Interviewer: The target is acyl carrier protein from Actinomycetes: MSSTEEIIAEVRQVVAQHAHLARDAGSLAESDSLYAAGMTSHASVNVMLGVEDAFDLEFPEQMLTKETFESLESIAAAVRTLEEQQ

The starting nanobody is: QVQLVESGGGLVQAGGSLRLSCAASGFTVSDEAMRWYRQAPGKEREWVAAILADGDTTYYADSVKGRFTISRDNAKNTVYLQMNSLKPEDTAVYYCNVVFGDGGEPFNVYWGQGTQVTVSA

Modelled complex:
């Protein structure tokens, strides 16, 4: 089971690769809104798929919401929930 | 109207190959993330492969890495799953889906009807 810190670090890497933010992903606070930082709806789909690959998991459709993908913290919380259900 | 129609499934011996096709209508495949899933009898549906809208990025489940390749042909508006070195445990109904990233609601998911793949020992 990954620690919260490990999950957030991996999510930050996926965001850096796919979110196309106007700023460096390393500068984001865990609760900063990714959409406010410039992530488009289209980019958020790529982030979702990158997270599924990184953690070898599938987000259920009810988790596929803007709220889930709002921040590093919210994505990491969803990942932790899914890992606990394995 | 968004439609996805899978084809190319069938019966194949272990070690063999099949190529699945997912013909899309109602949207352009190069604009959207496309995925393959599979569901074996009595099991939960599992993710297999994805190709992102950026055109460069593909992802694979660990169980299929090195054996399966996702690709697309934009002229035919079709996504493919090339399955090589097939094993009996690859037996499943294979589904493609699309996840739309439109500006109002980023996670609009549509599924195809599925195509059966059976791998005999």
């Amino acid at each position: 089971m990954s620690s919260t810190e490990e999950i957030i670090a991996e999510v930050r890497q996926v965001v850096a690769q796919h979110a196309h933010l106007a700023r460096d992903a390393g500068s984001l606070a865990e609760s900063d809104s990714l959409y406010a930082a410039g992530m488009t709806s289209h980019a958020s789909v790529n982030v979702m798929l990158g997270v599924e690959d990184a953690f070898d998991l599938e987000f259920p459709e009810q988790m596929l919401t803007k709220e889930t993908f709002e921040s590093l913290e919210s994505i990491a919380a969803a990942v932790r929930t899914l890992e606990e259900q394995q | 109207q968004v439609q996805l129609v899978e084809s190319g499934g069938g019966l194949v011996q272990a070690g063999g190959s099949l190529r699945l096709s997912c013909a899309a209508s109602g949207f352009t495949v190069s604009d959207e993330a496309m995925r393959w899933y599979r569901q074996a009898p009595g099991k939960e549906r599992e993710w297999v492969a994805a190709i992102l809208a950026d055109g460069d990025t593909t992802y694979y489940a660990d169980s299929v890495k090195g054996r399966f390749t996702i690709s697309r042909d934009n002229a035919k508006n079709t996504v493919y799953l090339q399955m090589n070195s097939l094993k009996p445990e690859d037996t499943a109904v294979y589904y493609c889906n699309v996840v739309f990233g439109d500006g109002g609601e980023p996670f609009n998911v549509y599924w195809g009807q599925g195509t059966q793949v059976t791998v005999s020992a």

Designer: Every structure here is computed rather than measured, and so is the effect of every sequence change.

Interviewer: What does D31S/R35K do to the binder?

Designer: It is expected to make little difference, so the parent sequence stays. Ser31 keeps the backbone hydrogen bond to target His42. Lys35, long and positive like arginine, still lies against target Leu49 and pairs with Glu52.

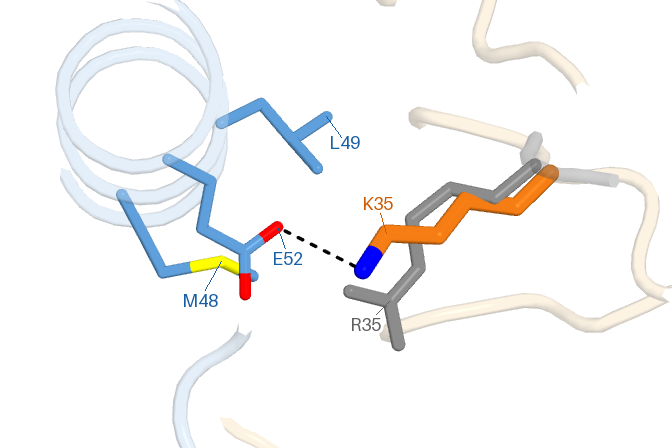
R35K, with the old side chain gray, the new one orange, and target Met48, Leu49 and Glu52 blue. These views use one predicted model apiece and draw its polar contacts as dashes; the discussion ignores those that don't recur across predictions.

Interviewer: And D31L/F107A?

Designer: That is expected to hurt. Binder Phe107, in CDR3, nestles among target Ser44, Val45, Met48, Leu64, Thr65 and Phe69. Alanine would probably leave this largely hydrophobic pocket empty, but the mutant cannot be placed reliably, and Leu31 may contribute.

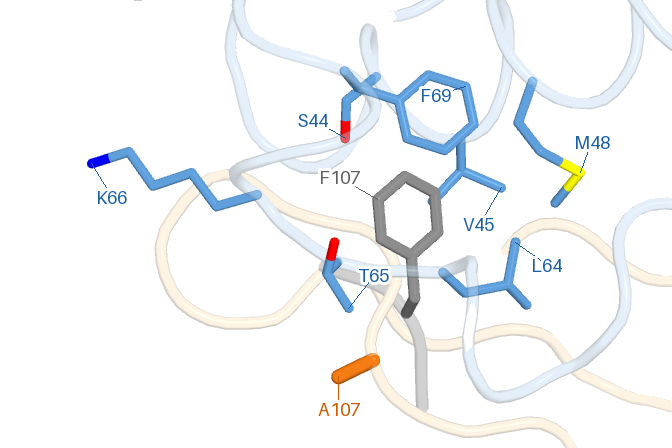
F107A near target Val45, Met48, Leu64 and Phe69.

Interviewer: What about V99I/F100L/D102S?

Designer: No real change is predicted, and it is not kept. In the parent sequence, Val99 rests on target Val45, Phe100 grazes it, and the Asp102 backbone hydrogen-bonds to target Ser41. Where the replacements sit is uncertain.

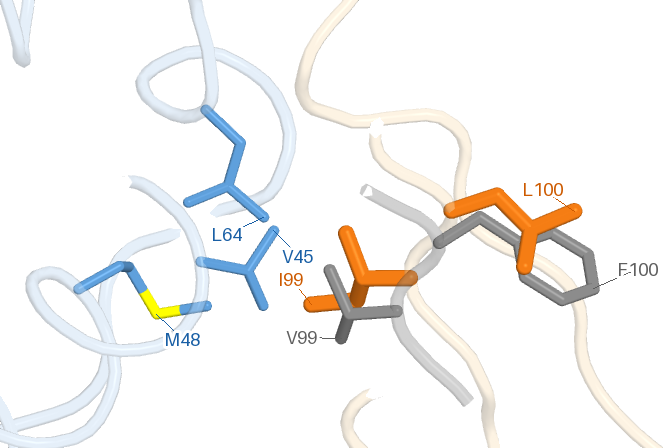
V99I/F100L near target Val45, Met48 and Leu64.

Interviewer: How does E32D/F107I fare?

Designer: The pair is expected to hurt. Binder Glu32 only brushes target His42, whereas Phe107 occupies the pocket. Branched isoleucine may fill that space less well than a broad ring, though no dependable pose confirms this.

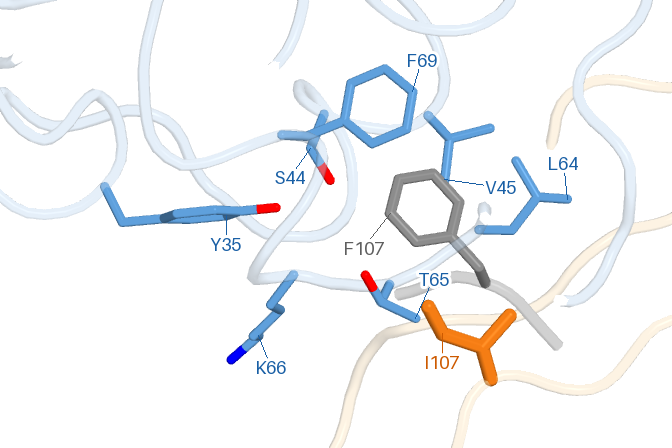
F107I overlaid on the parent pose, near target Val45, Leu64 and Phe69.

Interviewer: And A33M/P106F?

Designer: This too is expected to hurt. Binder Ala33 lies just within reach of target Val45, Asn46 and Leu49, and binder Pro106 leans on target Lys66. Larger side chains might crowd either spot, but the mutant's placement is unresolved.

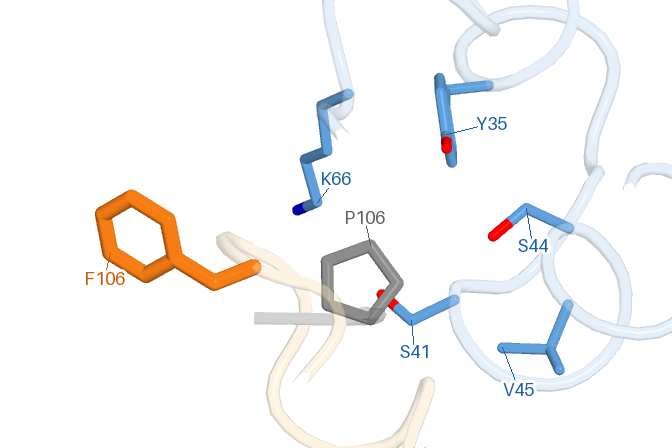
P106F overlaid on the parent pose, near target Tyr35, Ser41 and Lys66.

Interviewer: What comes of V99I/F107W?

Designer: It is expected to help greatly, and becomes the parent sequence. Ile99 still meets target Val45. Trp107 contacts the same pocket residues as phenylalanine and adds a backbone-to-backbone hydrogen bond with target Leu64. Binder Glu105 gains a bond to the target's Lys66 backbone, while binder Gly101 loses its bond to target His42. The larger ring plausibly fills the pocket better, although Ile99 may share the credit.

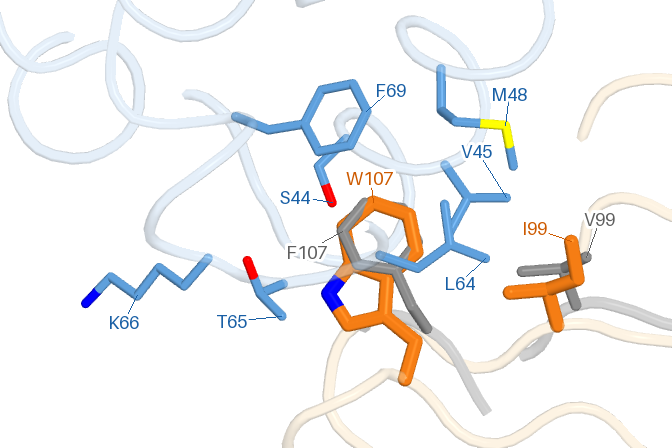
V99I/F107W near target Val45, Met48, Leu64 and Phe69.

Interviewer: How about A53S/D102G/G103D?

Designer: These are expected to help, and all three carry forward. In CDR2, Ser53 keeps alanine's backbone hydrogen bond to target Asn46 and adds another through its hydroxyl, a possible source of the gain. Binder positions 102 and 103 make little or no contact before or after. The salt bridge from binder Arg35 to target Glu52 disappears.

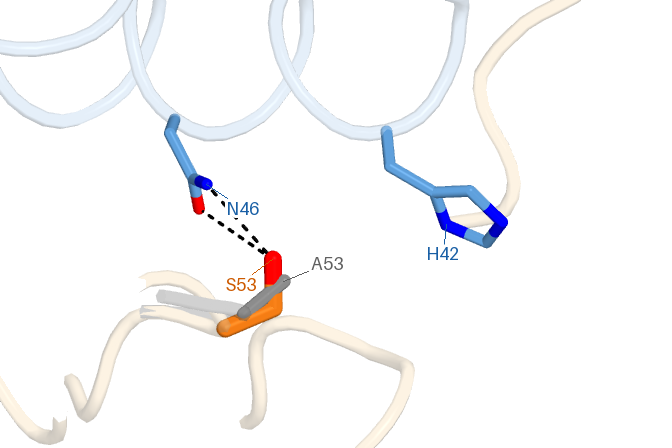
A53S beside target His42 and Asn46.

Interviewer: And D54L/F100Y?

Designer: That mutant is expected to hurt. Binder Asp54 hydrogen-bonds to target His18, which leucine's side chain cannot do, and Leu54 finds no stable partner. Tyr100 skims target Val45 as phenylalanine does, so the lost polar contact is the likelier cause.

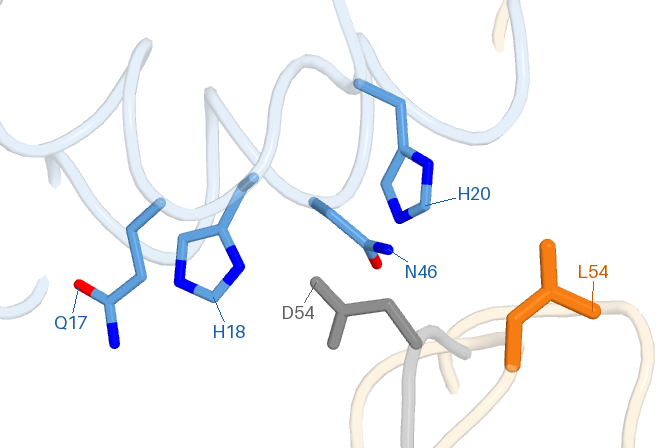
D54L near target Gln17, His18 and His20.

Interviewer: What does D56G/G104S do?

Designer: It is expected to help, and both substitutions join the parent sequence. Direct contacts explain little: position 56 stays unengaged, and Ser104 only just reaches target Leu64. Binder Asp103 now forms a salt bridge with target Lys66, while binder Glu105 loses its bond there, so the benefit may come from how the loop settles.

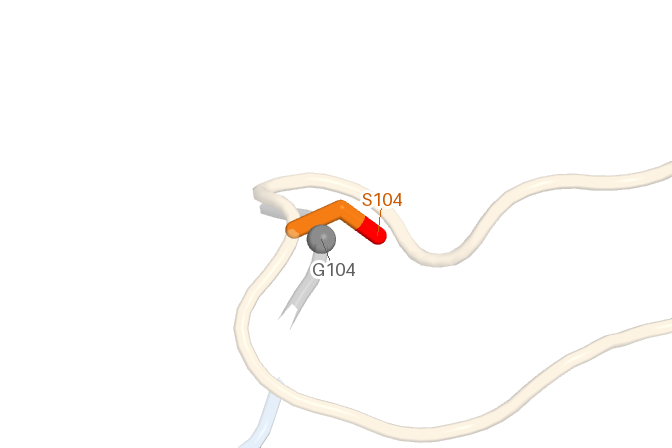
G104S, with no target residue close enough to draw.

Interviewer: And L52Q/W107L?

Designer: It is expected to hurt badly. Gln52 retains leucine's contacts with target Asn46 and Leu49, and hydrogen-bonds to target His18 and the Asn46 backbone. Leu107 keeps the backbone bond and contact with target Leu64 but loses the rest of the pocket, which probably outweighs those new bonds.

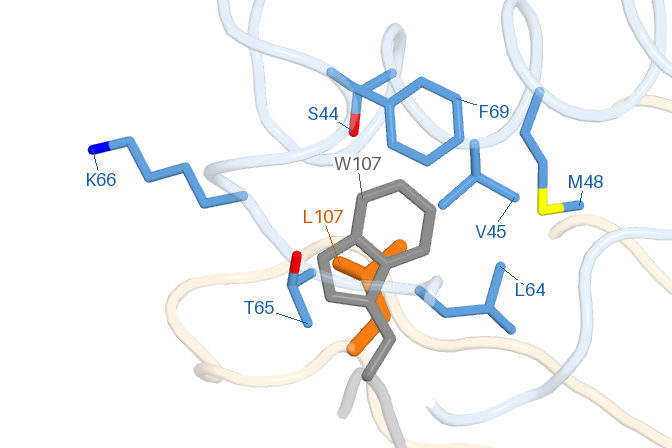
W107L near target Val45, Met48, Leu64 and Phe69.

Interviewer: What about F100I/V109L?

Designer: Together they are expected to hurt. Ile100 gives up a faint contact with target Val45, while Leu109 reaches target Glu61, which valine does not in the parent sequence. Binder Pro106 leaves that glutamate and binder Asp103 loses its salt bridge, suggesting a disturbed CDR3.

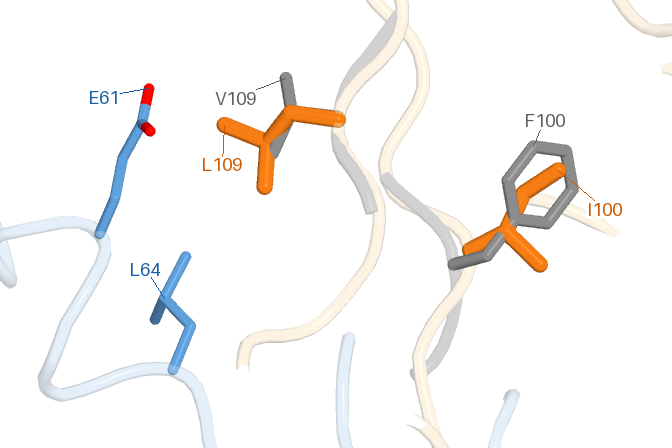
F100I/V109L with target Glu61 and Leu64.

Interviewer: And P106Y/V109L?

Designer: Again, the change is expected to hurt. Tyr106 lies against target Thr65, where proline meets Glu61, and binder Leu109 contacts target Glu61 and Leu64. The binder's Gly102 backbone gains bonds to target Tyr35 and Ser44, perhaps too little to offset losing the Asp103 salt bridge and binder Asp54's hydrogen bond to target His20.

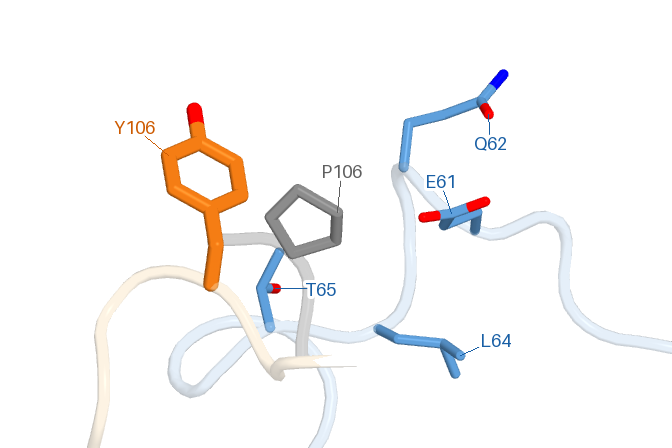
P106Y near target Glu61, Leu64 and Thr65.

Interviewer: How does S53T/Y59F turn out?

Designer: It is expected to hurt. Thr53 preserves serine's bonding to target Asn46. Phe59 still covers target Gly50 and Asp53 and adds Leu49, but lacks the hydroxyl that bonds to target His18. Binder Thr57 also loses touch with that histidine, so weaker engagement there is a reasonable explanation.

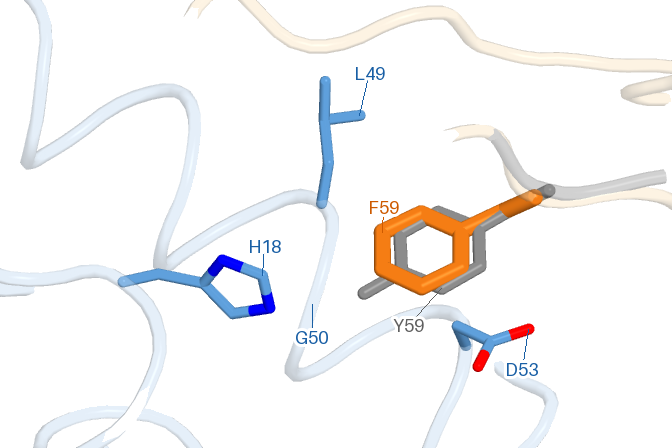
Y59F near target His18, Leu49, Gly50 and Asp53.

Interviewer: And T57F/F100V?

Designer: This pair is expected to hurt severely. Phe57 keeps threonine's contact with target His18 and extends to Gln17, while binder Val100 drops the light contact with target Val45. The binder's Asp103 salt bridge and Pro106 contact vanish, but others appear, including a salt bridge from binder Arg45 to target Glu58. The contacts do not explain so large a setback.

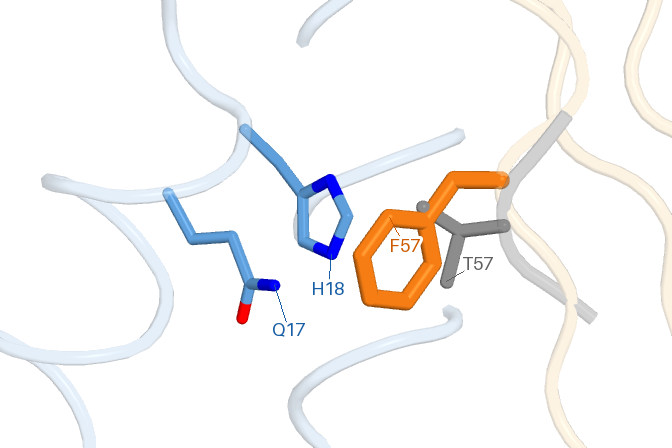
T57F beside target Gln17 and His18.

Interviewer: What happens with D54S/I99A?

Designer: Predicted binding suffers greatly. Ser54 still hydrogen-bonds to target His20, but no longer packs against it or bonds to His18. Binder Ala99 hardly reaches target Val45, which isoleucine covers. Either shortened side chain could be responsible, or both.

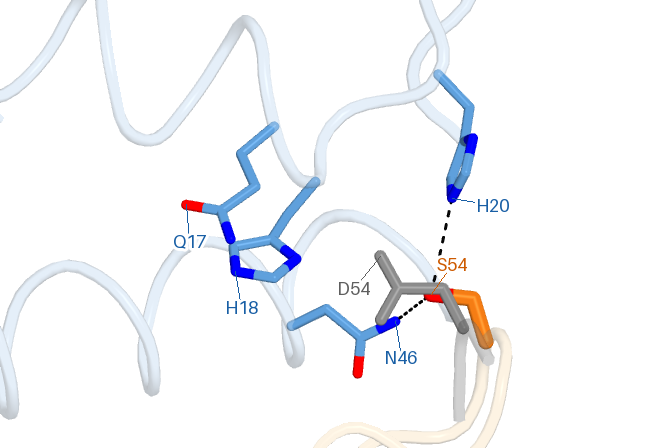
D54S near target His18, His20 and Asn46.

Interviewer: And F100I/W107F?

Designer: It is expected to hurt a great deal. Phe107 touches the same pocket residues as tryptophan but lacks the backbone bond to target Leu64. Binder Ile100 makes no lasting contact, and the Asp103 salt bridge goes. This fits a preference for tryptophan without isolating it.

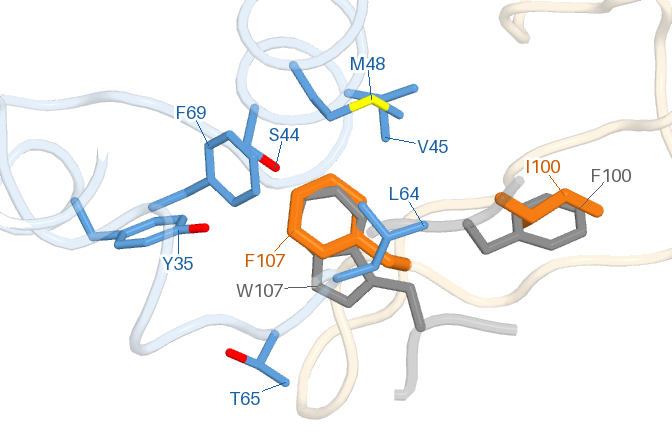
F100I/W107F near target Val45, Met48, Leu64 and Phe69.

Interviewer: What about F100I/P106Y/V109L?

Designer: It is expected to be roughly neutral, so the parent sequence stands. As before, Ile100 is disengaged, Tyr106 moves to target Thr65, and Leu109 meets target Glu61 and Leu64. Backbone bonds from binder Gly102 to target Tyr35 and Ser41 accompany loss of the Asp103 salt bridge. The contacts leave it unclear why the trio is tolerated when both earlier pairs fare worse.

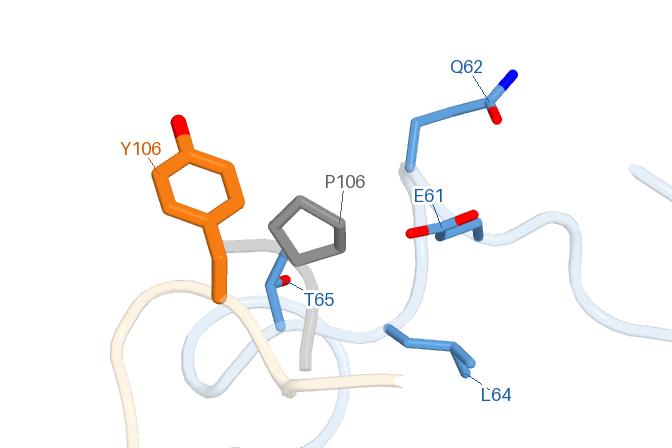
P106Y beside target Glu61, Gln62, Leu64 and Thr65.

Interviewer: And E32S/W107E?

Designer: That is expected to hurt sharply. It replaces binder Glu32, which hydrogen-bonds to target His42 in the parent sequence, and swaps the pocket's ring for a carboxylate. Burying a charge among hydrophobic residues is probably costly, but there is no trustworthy pose to inspect.

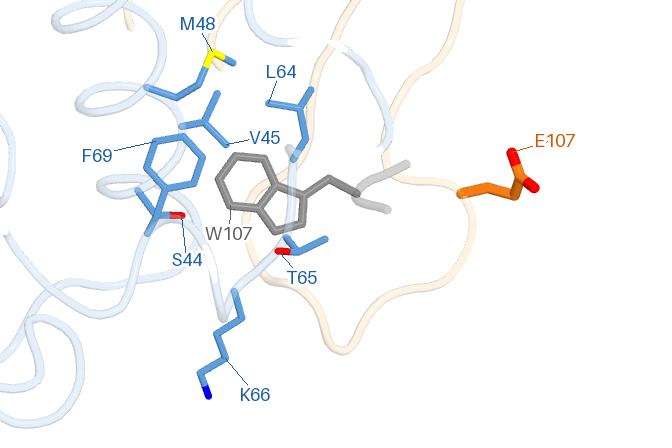
W107E overlaid on the parent pose, near target Met48, Leu64 and Phe69.

Interviewer: What does S104L/W107D do?

Designer: It is expected to hurt greatly. Asp107 holds no steady contact, and the pose shifts so that Leu104, unlike the peripheral serine, takes over tryptophan's pocket. Binder Asp54 loses target His20, and binder Asp62 approaches the like-charged target Asp56. The pocket seems to favor a hydrophobic occupant even at the expense of contacts elsewhere.

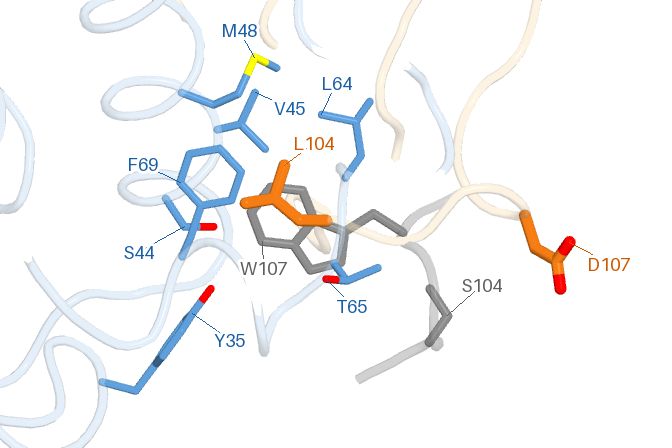
S104L/W107D, with the old binder overlaid on the new pose, near target Val45, Met48, Leu64 and Phe69.

Interviewer: Which design is best overall?

Designer: The one carrying A53S/D56G/V99I/D102G/G103D/G104S/F107W, which has a confidently modelled interface and is predicted to bind far better than the start: QVQLVESGGGLVQAGGSLRLSCAASGFTVSDEAMRWYRQAPGKEREWVAAILSDGGTTYYADSVKGRFTISRDNAKNTVYLQMNSLKPEDTAVYYCNVIFGGDSEPWNVYWGQGTQVTVSA

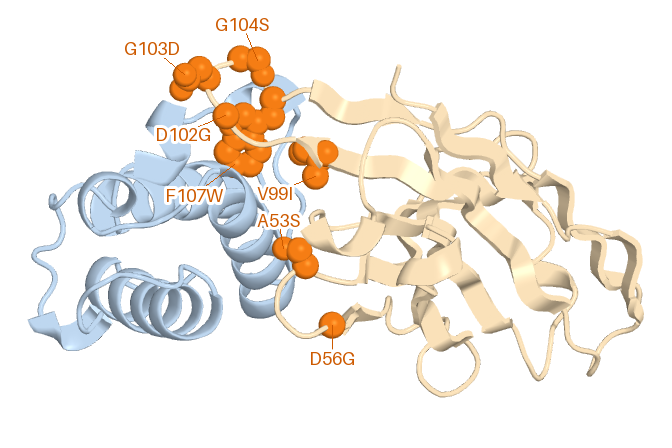
The final complex, with the target pale blue, the binder pale orange, and side chains that differ from the start as orange spheres.

Interviewer: What does this target want from a binder?

Designer: The predictions favor tryptophan at binder position 107, filling the pocket around target Val45, Met48, Leu64 and Phe69 while its backbone bonds to Leu64. Nearby, they favor a substantial hydrophobic side chain such as Ile99 against target Val45, and a CDR3 that lets Asp103 pair with target Lys66.

In CDR2 they favor hydrogen-bonding side chains: Ser53 for target Asn46, Asp54 for target His18 and His20, and Tyr59 for target His18, with binder Leu52 and Thr57 packed alongside.

They disfavor mutants with a smaller or acidic residue at 107, alanine at 99, a bulky ring at 57, or lost hydrogen bonds to target His18. Because the substitutions come in groups, each single-position preference remains an inference.